Engineer: The target is a carboxypeptidase regulatory-like domain-containing protein from Anatilimnocola: MHRSIHSGRLGWFALACISGLAGCSSDVHPVEGLVVWKDNQQPASELAGSLIQFELPDLDMSSRGQIKADGSFQLTTHQQNDGAPLGEHIVLIIEVGRQSINGGSQLAPGKIDTRYASPRTTDLKVTVTPGKNQPQLEVERFKL

The starting minibinder is: MEEVRKLAKKMIKKLREQKEASFDLKVYDIGNFINMLAEKFPDFGKAKEEAFKTLEREAKKEDKNLVKVVEKGREYVEEILANQ

Here is the predicted structure of the unmutated complex.
């Protein structure tokens, strides 16, 4: 009965295929975050319309979202709101221009410290992990 | 206006110390500074002019790049105010 040796080796091929399938999931994972002011922990509603961007250092890859009126954001990499790749991202916040805010345009180019607008100066970091990510980002207001 | 001059001197120090900030980010940071003055001082027009006089004077003591940052900063602020 030499068929039993043949059957044992087929089981190991199935395990190898399972290992290969583990790499077939989406390369991005949902990110649905909130931006708050560090000083009072309130949603950073004043930043509505601003760009928030997650970048992996040393990769040509970024994930972008727009901060909403409630301070929340969702990231897009490939398709709307699909999230960001796994890893530790630096985070940029780039305020929109000072135009036309509900008919009350004013000189308000930034509510936050400008260090968040450059990969060289930002200190914001978020680690994206498998599954749904809901980071809370604390930002500081402009100060001297 | 003494308080405005003191704040403008702090602003020049901040701009000088921001070695990693680009020219454009420094110009935006001047906008943030002027906006802070608008919130703190009831006579914004007077505070703004005193601030820029001080920024311009202090930048001339340092280097030509800071002079250009302050010049562009004034242009930036004045364009926004003119379009309001």
């Amino acid at each position: 009965m030499h068929r039993s040796i043949h059957s044992g080796r087929l089981g190991w091929f199935a395990l190898a295929c399972i290992s290969g399938l583990a790499g077939c999931s989406s390369d991005v994972h949902p990110v649905e975050g909130l931006v708050v002011w560090k000083d009072n922990q309130q949603p950073a509603s004043e930043l509505a319309g601003s760009l928030i961007q997650f970048e992996l250092p040393d990769l040509d890859m970024s994930s972008r979202g727009q901060i909403k009126a409630d301070g929340s954001f969702q990231l897009t990499t490939h398709q709307q709101n699909d999230g960001a790749p796994l890893g530790e991202h630096i985070v940029l916040i780039i305020e929109v221009g000072r135009q036309s805010i509900n008919g009350g345009s004013q000189l308000a180019p930034g509510k936050i410290d400008t260090r968040y607008a450059s990969p060289r100066t930002t200190d914001l970091k978020v680690t994206v992990t498998p599954g749904k990510n809901q980071p809370q980002l604390e930002v500081e207001r402009f100060k001297l | 206006m003494e308080e405005v001059r003191k704040l403008a001197k702090k602003m020049i120090k901040k701009l000088r110390e921001q070695k990693e900030a680009s020219f454009d980010l420094k110009v935006y940071d001047i906008g943030n500074f002027i906006n802070m003055l608008a919130e703190k001082f009831p006579d914004f027009g007077k505070a703004k002019e005193e601030a820029f006089k001080t920024l311009e004077r202090e930048a001339k003591k340092e280097d030509k790049n800071l002079v250009k940052v302050v010049e562009k900063g004034r242009e930036y602020v004045e364009e926004i105010l003119a379009n309001q």

Analyst: Every structure and binding outcome here is computed, not measured.

Engineer: Binder Ala21 grazes target Thr121, and binder Asn35 brushes the target's Leu107 to Lys111. Would A21Y+N35K make the binder better?

Analyst: Probably, yes, by a lot, and this becomes the baseline. The pose shifts. Tyr21 packs on target Thr114 and Thr121, while Lys35 meets target Leu107 and hydrogen-bonds to Ala108's backbone. Both longer side chains may reach the surface better.

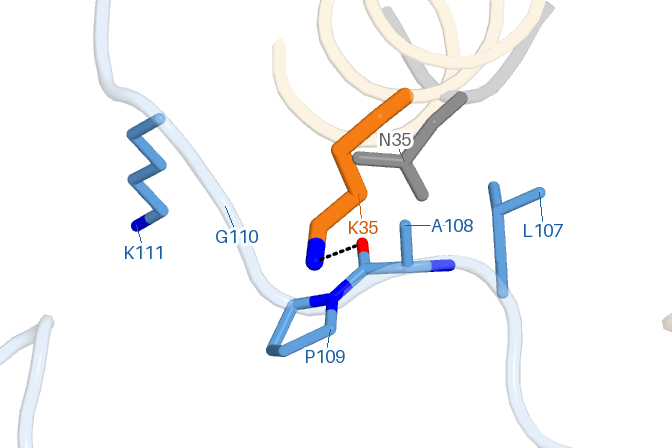
N35K beside target Leu107 to Lys111, with the old side chain gray, the new orange and target residues blue. Throughout, dashed lines are the polar contacts of just the one model drawn; the discussion ignores those that don't recur across predictions.

Engineer: Binder Asp29 hydrogen-bonds to target Thr114; Glu79 has no steady contact. Does D29E+E79D push affinity up or down?

Analyst: Sharply down, in the prediction. No reliable pose emerges. Glutamate may be too long at 29, though either mutation could be responsible.

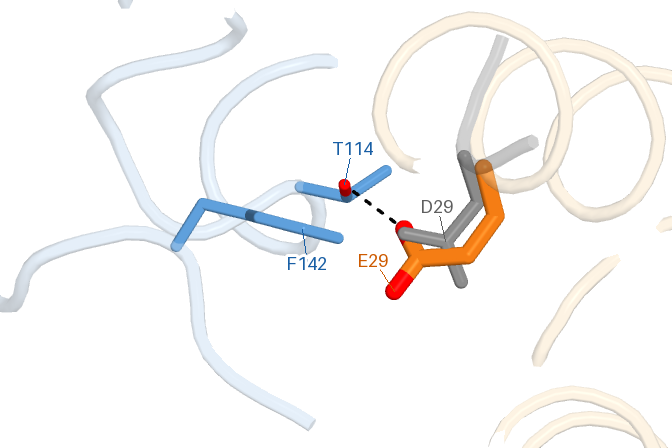
D29E with target Thr114 and Phe142.

Engineer: Binder Ala38 has no steady contact, and Ile80 rests on target Gln106 and Leu107. Does A38R+I80V bind better or worse than the baseline?

Analyst: Much worse, as modelled, with no dependable placement. Valine may lose packing, or arginine may crowd its neighbours.

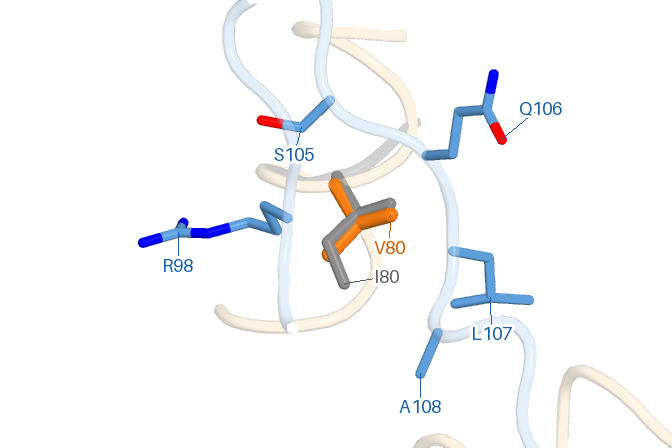
I80V on the earlier pose, near target Arg98, Gln106 and Leu107.

Engineer: Binder Tyr21 covers target Thr114 and Thr121, and Lys35 contacts target Leu107 and Ala108. Is Y21Q+K35N likely to reinforce the interaction?

Analyst: No, likely undermine it. Gln21 keeps only target Thr121, whereas Asn35 retains the bond to target Ala108. That suggests the missing ring matters, without isolating it.

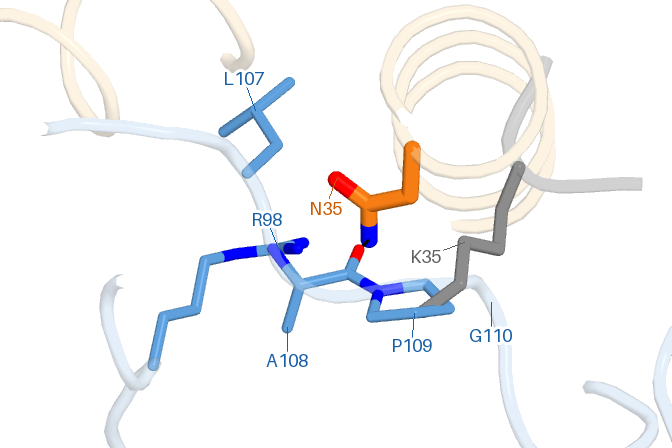
K35N with target Leu107, Ala108 and Pro109.

Engineer: Binder Asp29 and Asn32 both hydrogen-bond to target Thr114, and Asn32 touches target Phe142. What does D29H+N32D do to binding?

Analyst: Decline, predicted to be steep. The mutant finds no convincing pose. Histidine may be too bulky, and a charge beside target Phe142 may be costly to bury.

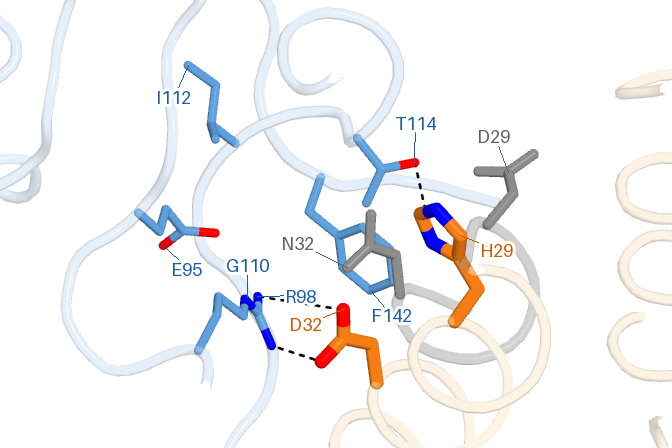
D29H+N32D with target Thr114 and Phe142.

Engineer: Binder Asp29 bonds to target Thr114, and Glu39 forms a salt bridge with target Lys111. Would D29S+E39W improve the binder?

Analyst: Probably, yes, and greatly; both mutations join the baseline. Ser29 keeps the hydrogen bond without a charge. Trp39 lies against target Gln106, Ala108 and Pro109 and bonds to Leu107's backbone. Covering that stretch plausibly outweighs an exposed salt bridge.

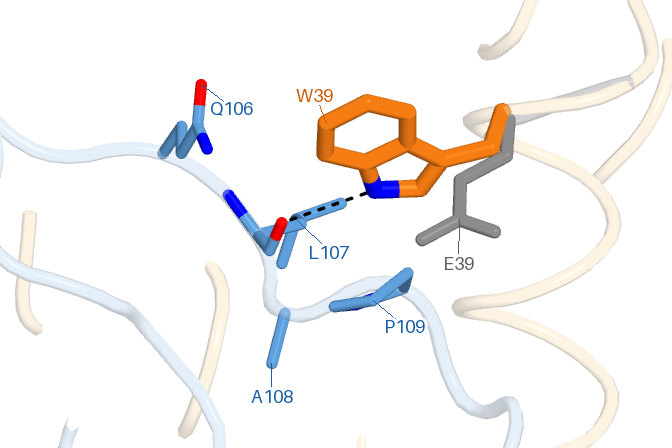
E39W with target Gln106 to Pro109, the old binder overlaid on the new pose.

Engineer: Binder Tyr28 packs on target Ile94, Thr114 and Ala117 and bonds to Glu95's backbone; Trp39 covers target Gln106 to Pro109. Which way does Y28H+W39Y move affinity?

Analyst: Far down, by prediction. His28 only skims target Thr114. Tyr39 bonds to target Gln99 and Leu107's backbone but packs only on Pro109. The smaller rings seem to cover too little.

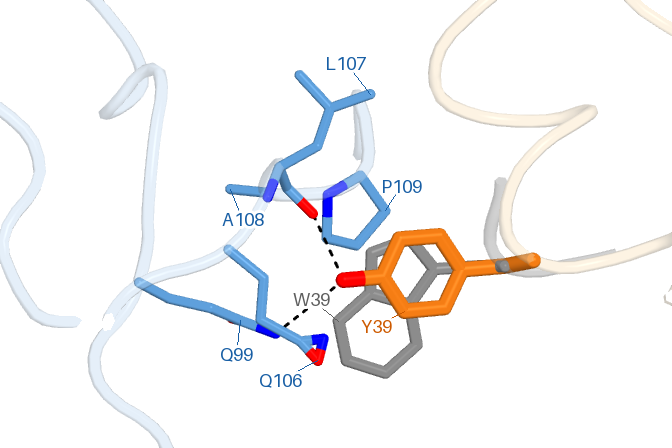
W39Y with target Gln99, Leu107 and Pro109.

Engineer: Binder Trp39 sits on that same stretch, while Glu62 makes no lasting contact. If I order W39E+E62Y, should I expect better or worse binding?

Analyst: Expect much worse. Glu39 regains target Lys111, but the pose shifts and binder Tyr28 leaves target Ile94 and Glu95. Tyr62 stays off the interface, so losing tryptophan is the likelier cause.

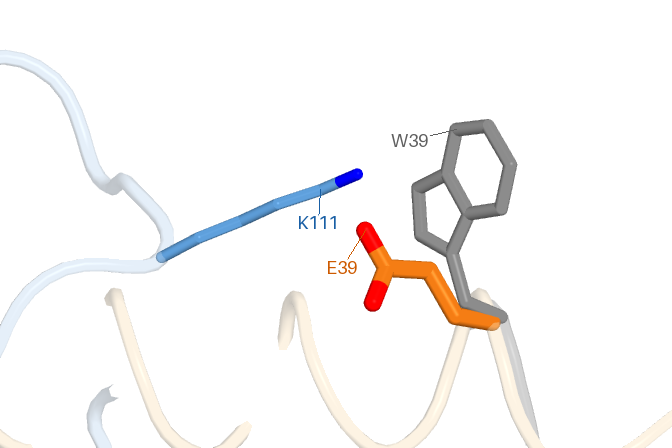
W39E with target Lys111, the old binder overlaid on the new pose.

Engineer: Binder Ser29 bonds to target Thr114. Lys35 now pairs with target Glu95, bonds to Val96's backbone and packs on Gly97, Ala108 and Gly110. Is S29A+K35N likely to strengthen the interaction?

Analyst: No, likely weaken it badly. Ala29 has no hydroxyl to bond with, Asn35 just packs on target Leu107 and Pro109, and the pose moves. Those polar links probably help position the binder's second helix.

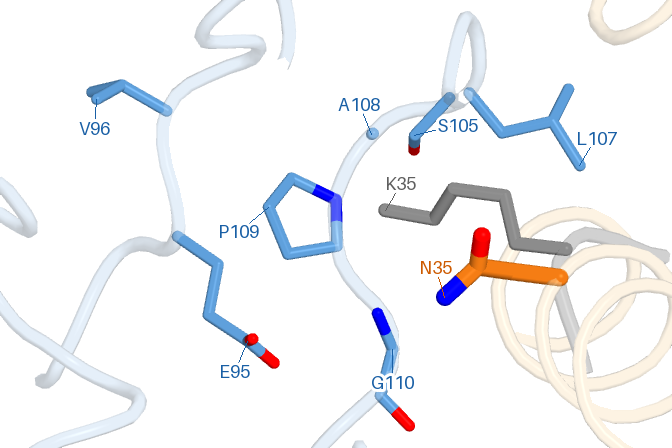
K35N with target Glu95, Val96, Leu107 and Pro109.

Engineer: Binder Leu25 nestles among target Thr114, Ala117, Ser118 and Thr121, near Ser29's bond to Thr114. A verdict on L25Y+S29D?

Analyst: Decline, a large predicted one. Asp29 keeps the bond. Tyr25 bonds to target Asp113 but leaves Ala117 and Ser118, and binder Tyr21 loses target Thr121. The ring may fit poorly, or the returning charge may hurt.

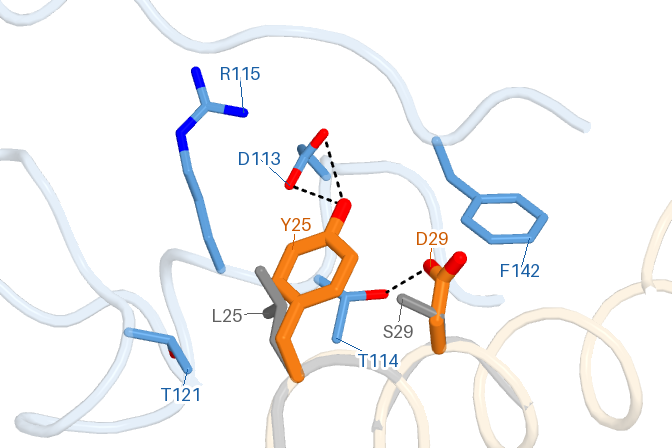
L25Y+S29D with target Asp113, Thr114 and Thr121, the old binder overlaid on the new pose.

Engineer: Binder Lys35 pairs with target Glu95, and Met36 lightly touches target Pro109, Gly110, Phe142 and Leu144. Would K35P+M36K help?

Analyst: Probably not; it looks far worse, with no trustworthy pose. Proline removes the salt bridge and may disrupt the helix, while lysine brings charge to a hydrophobic patch.

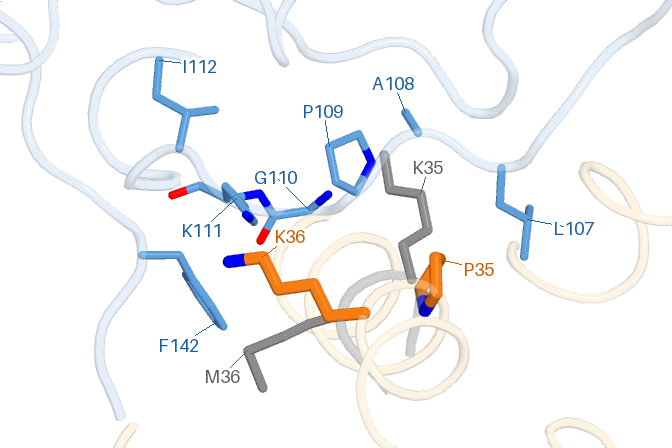
K35P+M36K on the earlier pose, near target Pro109, Gly110 and Phe142.

Engineer: Binder Tyr21 rests on target Thr121. Leu81 packs on target Leu107, and its backbone bonds to Arg98. Is affinity up or down with Y21W+L81I?

Analyst: Well down, as computed. Trp21 moves to target Thr114, Ile81 only grazes target Arg98, and binder Lys35 loses its salt bridge. Shape seems to matter beyond hydrophobicity.

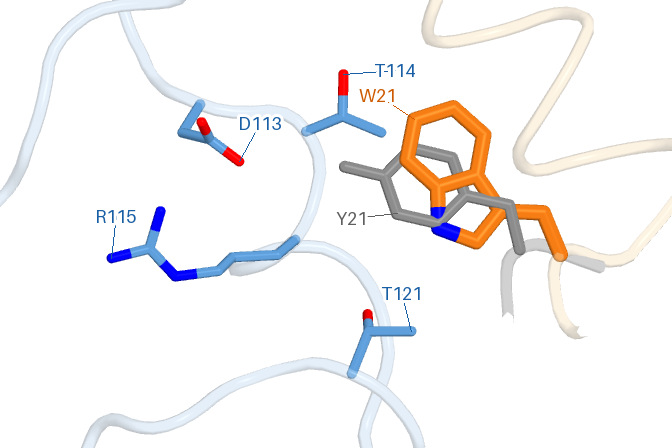
Y21W with target Thr114 and Thr121.

Engineer: Binder Leu7 touches target Leu144. Ile80 packs on target Gly97, with its backbone bonded to Arg98. Does L7F+I80E bind better or worse?

Analyst: Far worse, it is predicted, and the placement is uncertain. Phenylalanine may crowd the first helix, or glutamate may suit a nonpolar contact poorly.

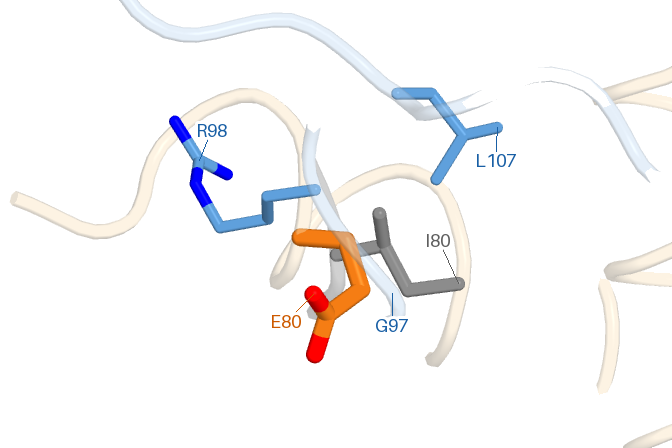
I80E with target Gly97, Arg98 and Leu107.

Engineer: Binder Lys35 holds target Glu95 and Val96, and Trp39 spans target Gln106 to Pro109. Is K35N+W39E likely to reinforce binding?

Analyst: No, likely undermine it severely. The pose shifts, Asn35 touches only target Pro109, and Glu39 finds no steady partner. The second helix appears to lose two anchors.

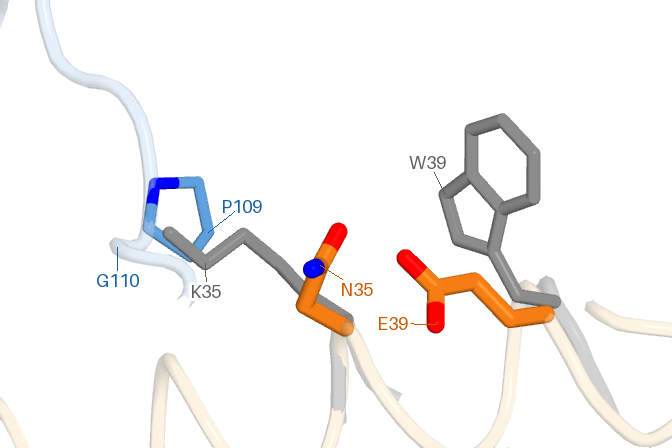
K35N+W39E with target Pro109 and Gly110, the old binder overlaid on the new pose.

Engineer: Binder Glu20 skims target Thr121, and Asn32 sits on target Gly110 and Thr114. What is the consequence of E20I+N32V?

Analyst: Improvement, in the prediction, giving a new baseline. Ile20 packs on target Thr121, Val32 adds target Phe142, and binder Tyr21 gains a hydrogen bond to target Thr114. Nonpolar side chains probably suit the threonine methyl and phenylalanine ring.

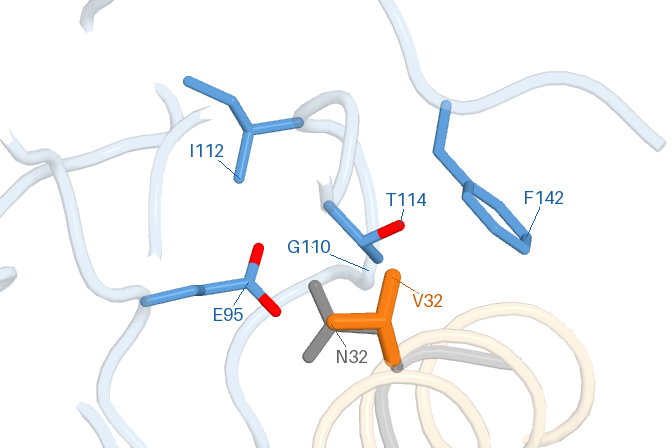
N32V with target Gly110, Thr114 and Phe142.

Engineer: Binder Tyr21 bonds to target Thr114 and Arg115's backbone and touches Thr121. Trp39 packs on target Gln106 and Pro109, bonding to the Leu107 and Ala108 backbone. Would Y21M+W39E be better?

Analyst: Probably not; it looks worse. Met21 has no stable contact, and Glu39 returns to target Lys111. That salt bridge apparently cannot replace two rings that both pack and hydrogen-bond.

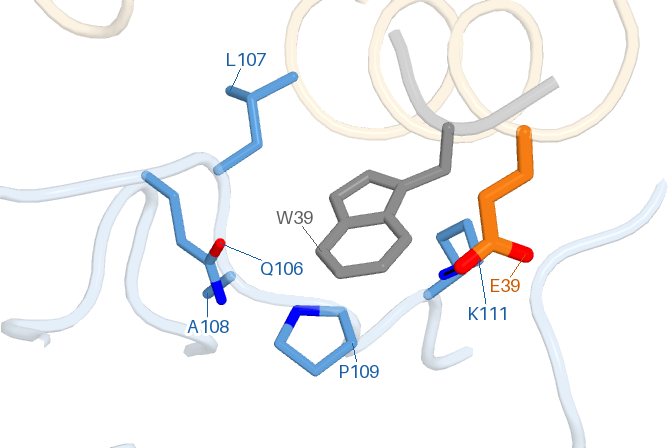
W39E with target Gln106 to Pro109 and Lys111.

Engineer: Binder Ser22 brushes target Arg120, and Met36 packs on target Phe142. Does S22Y+M36V raise or lower affinity?

Analyst: It lowers predicted affinity greatly. Tyr22 packs on target Arg120, Val36 touches target Gly110 and Phe142, and binder Trp39 loses its bond to target Ala108. These contacts don't explain so large a drop.

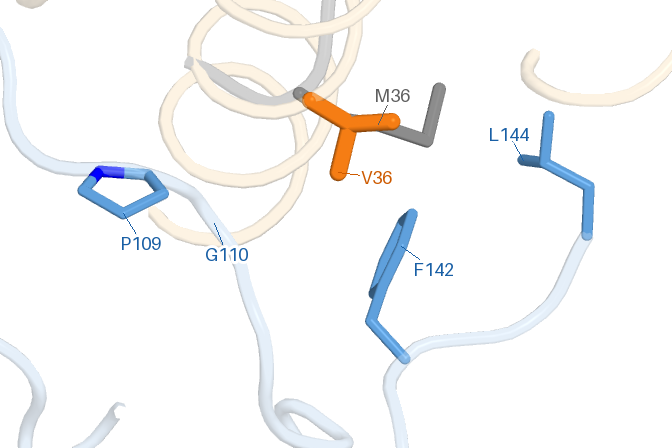
M36V with target Gly110 and Phe142.

Engineer: Which design comes out best overall?

Analyst: The one carrying E20I+A21Y+D29S+N32V+N35K+E39W, with a confident modelled interface and far better predicted binding than the start: MEEVRKLAKKMIKKLREQKIYSFDLKVYSIGVFIKMLAWKFPDFGKAKEEAFKTLEREAKKEDKNLVKVVEKGREYVEEILANQ

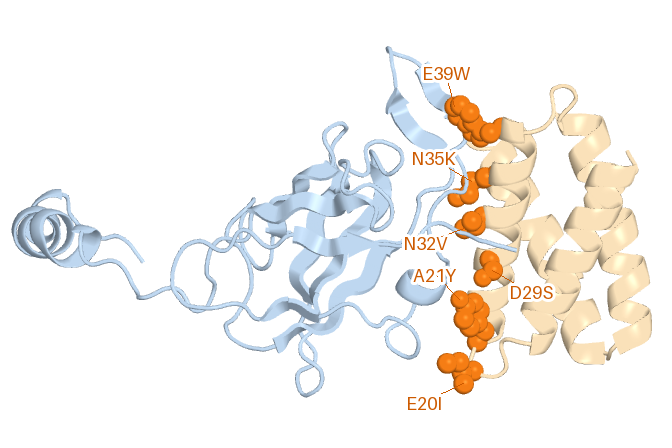
The final complex, with the target pale blue, the binder pale orange and changed side chains as orange spheres.

Engineer: What does this target want from a binder?

Analyst: The predictions favor a second helix carrying Trp39 over the target's Gln106 to Pro109, Lys35 reaching target Glu95, and Tyr28 against target Ile94. Around target Thr114 and Thr121, they favor a small hydrogen-bonding Ser29, tyrosine at 21, and aliphatic Ile20 and Leu25. Target Phe142 and Leu144 suit a hydrophobic face built from binder Leu7, Met11, Val32, Phe33 and Met36, while binder Ile80 and Leu81 cover target Gly97 and Leu107.

The predictions argue against trading Trp39 for a salt bridge, shortening Lys35, replacing either interface tyrosine, enlarging position 29, or putting charges in hydrophobic contacts or proline in the helix. Every mutation comes paired with another, so these single-position preferences remain inferences.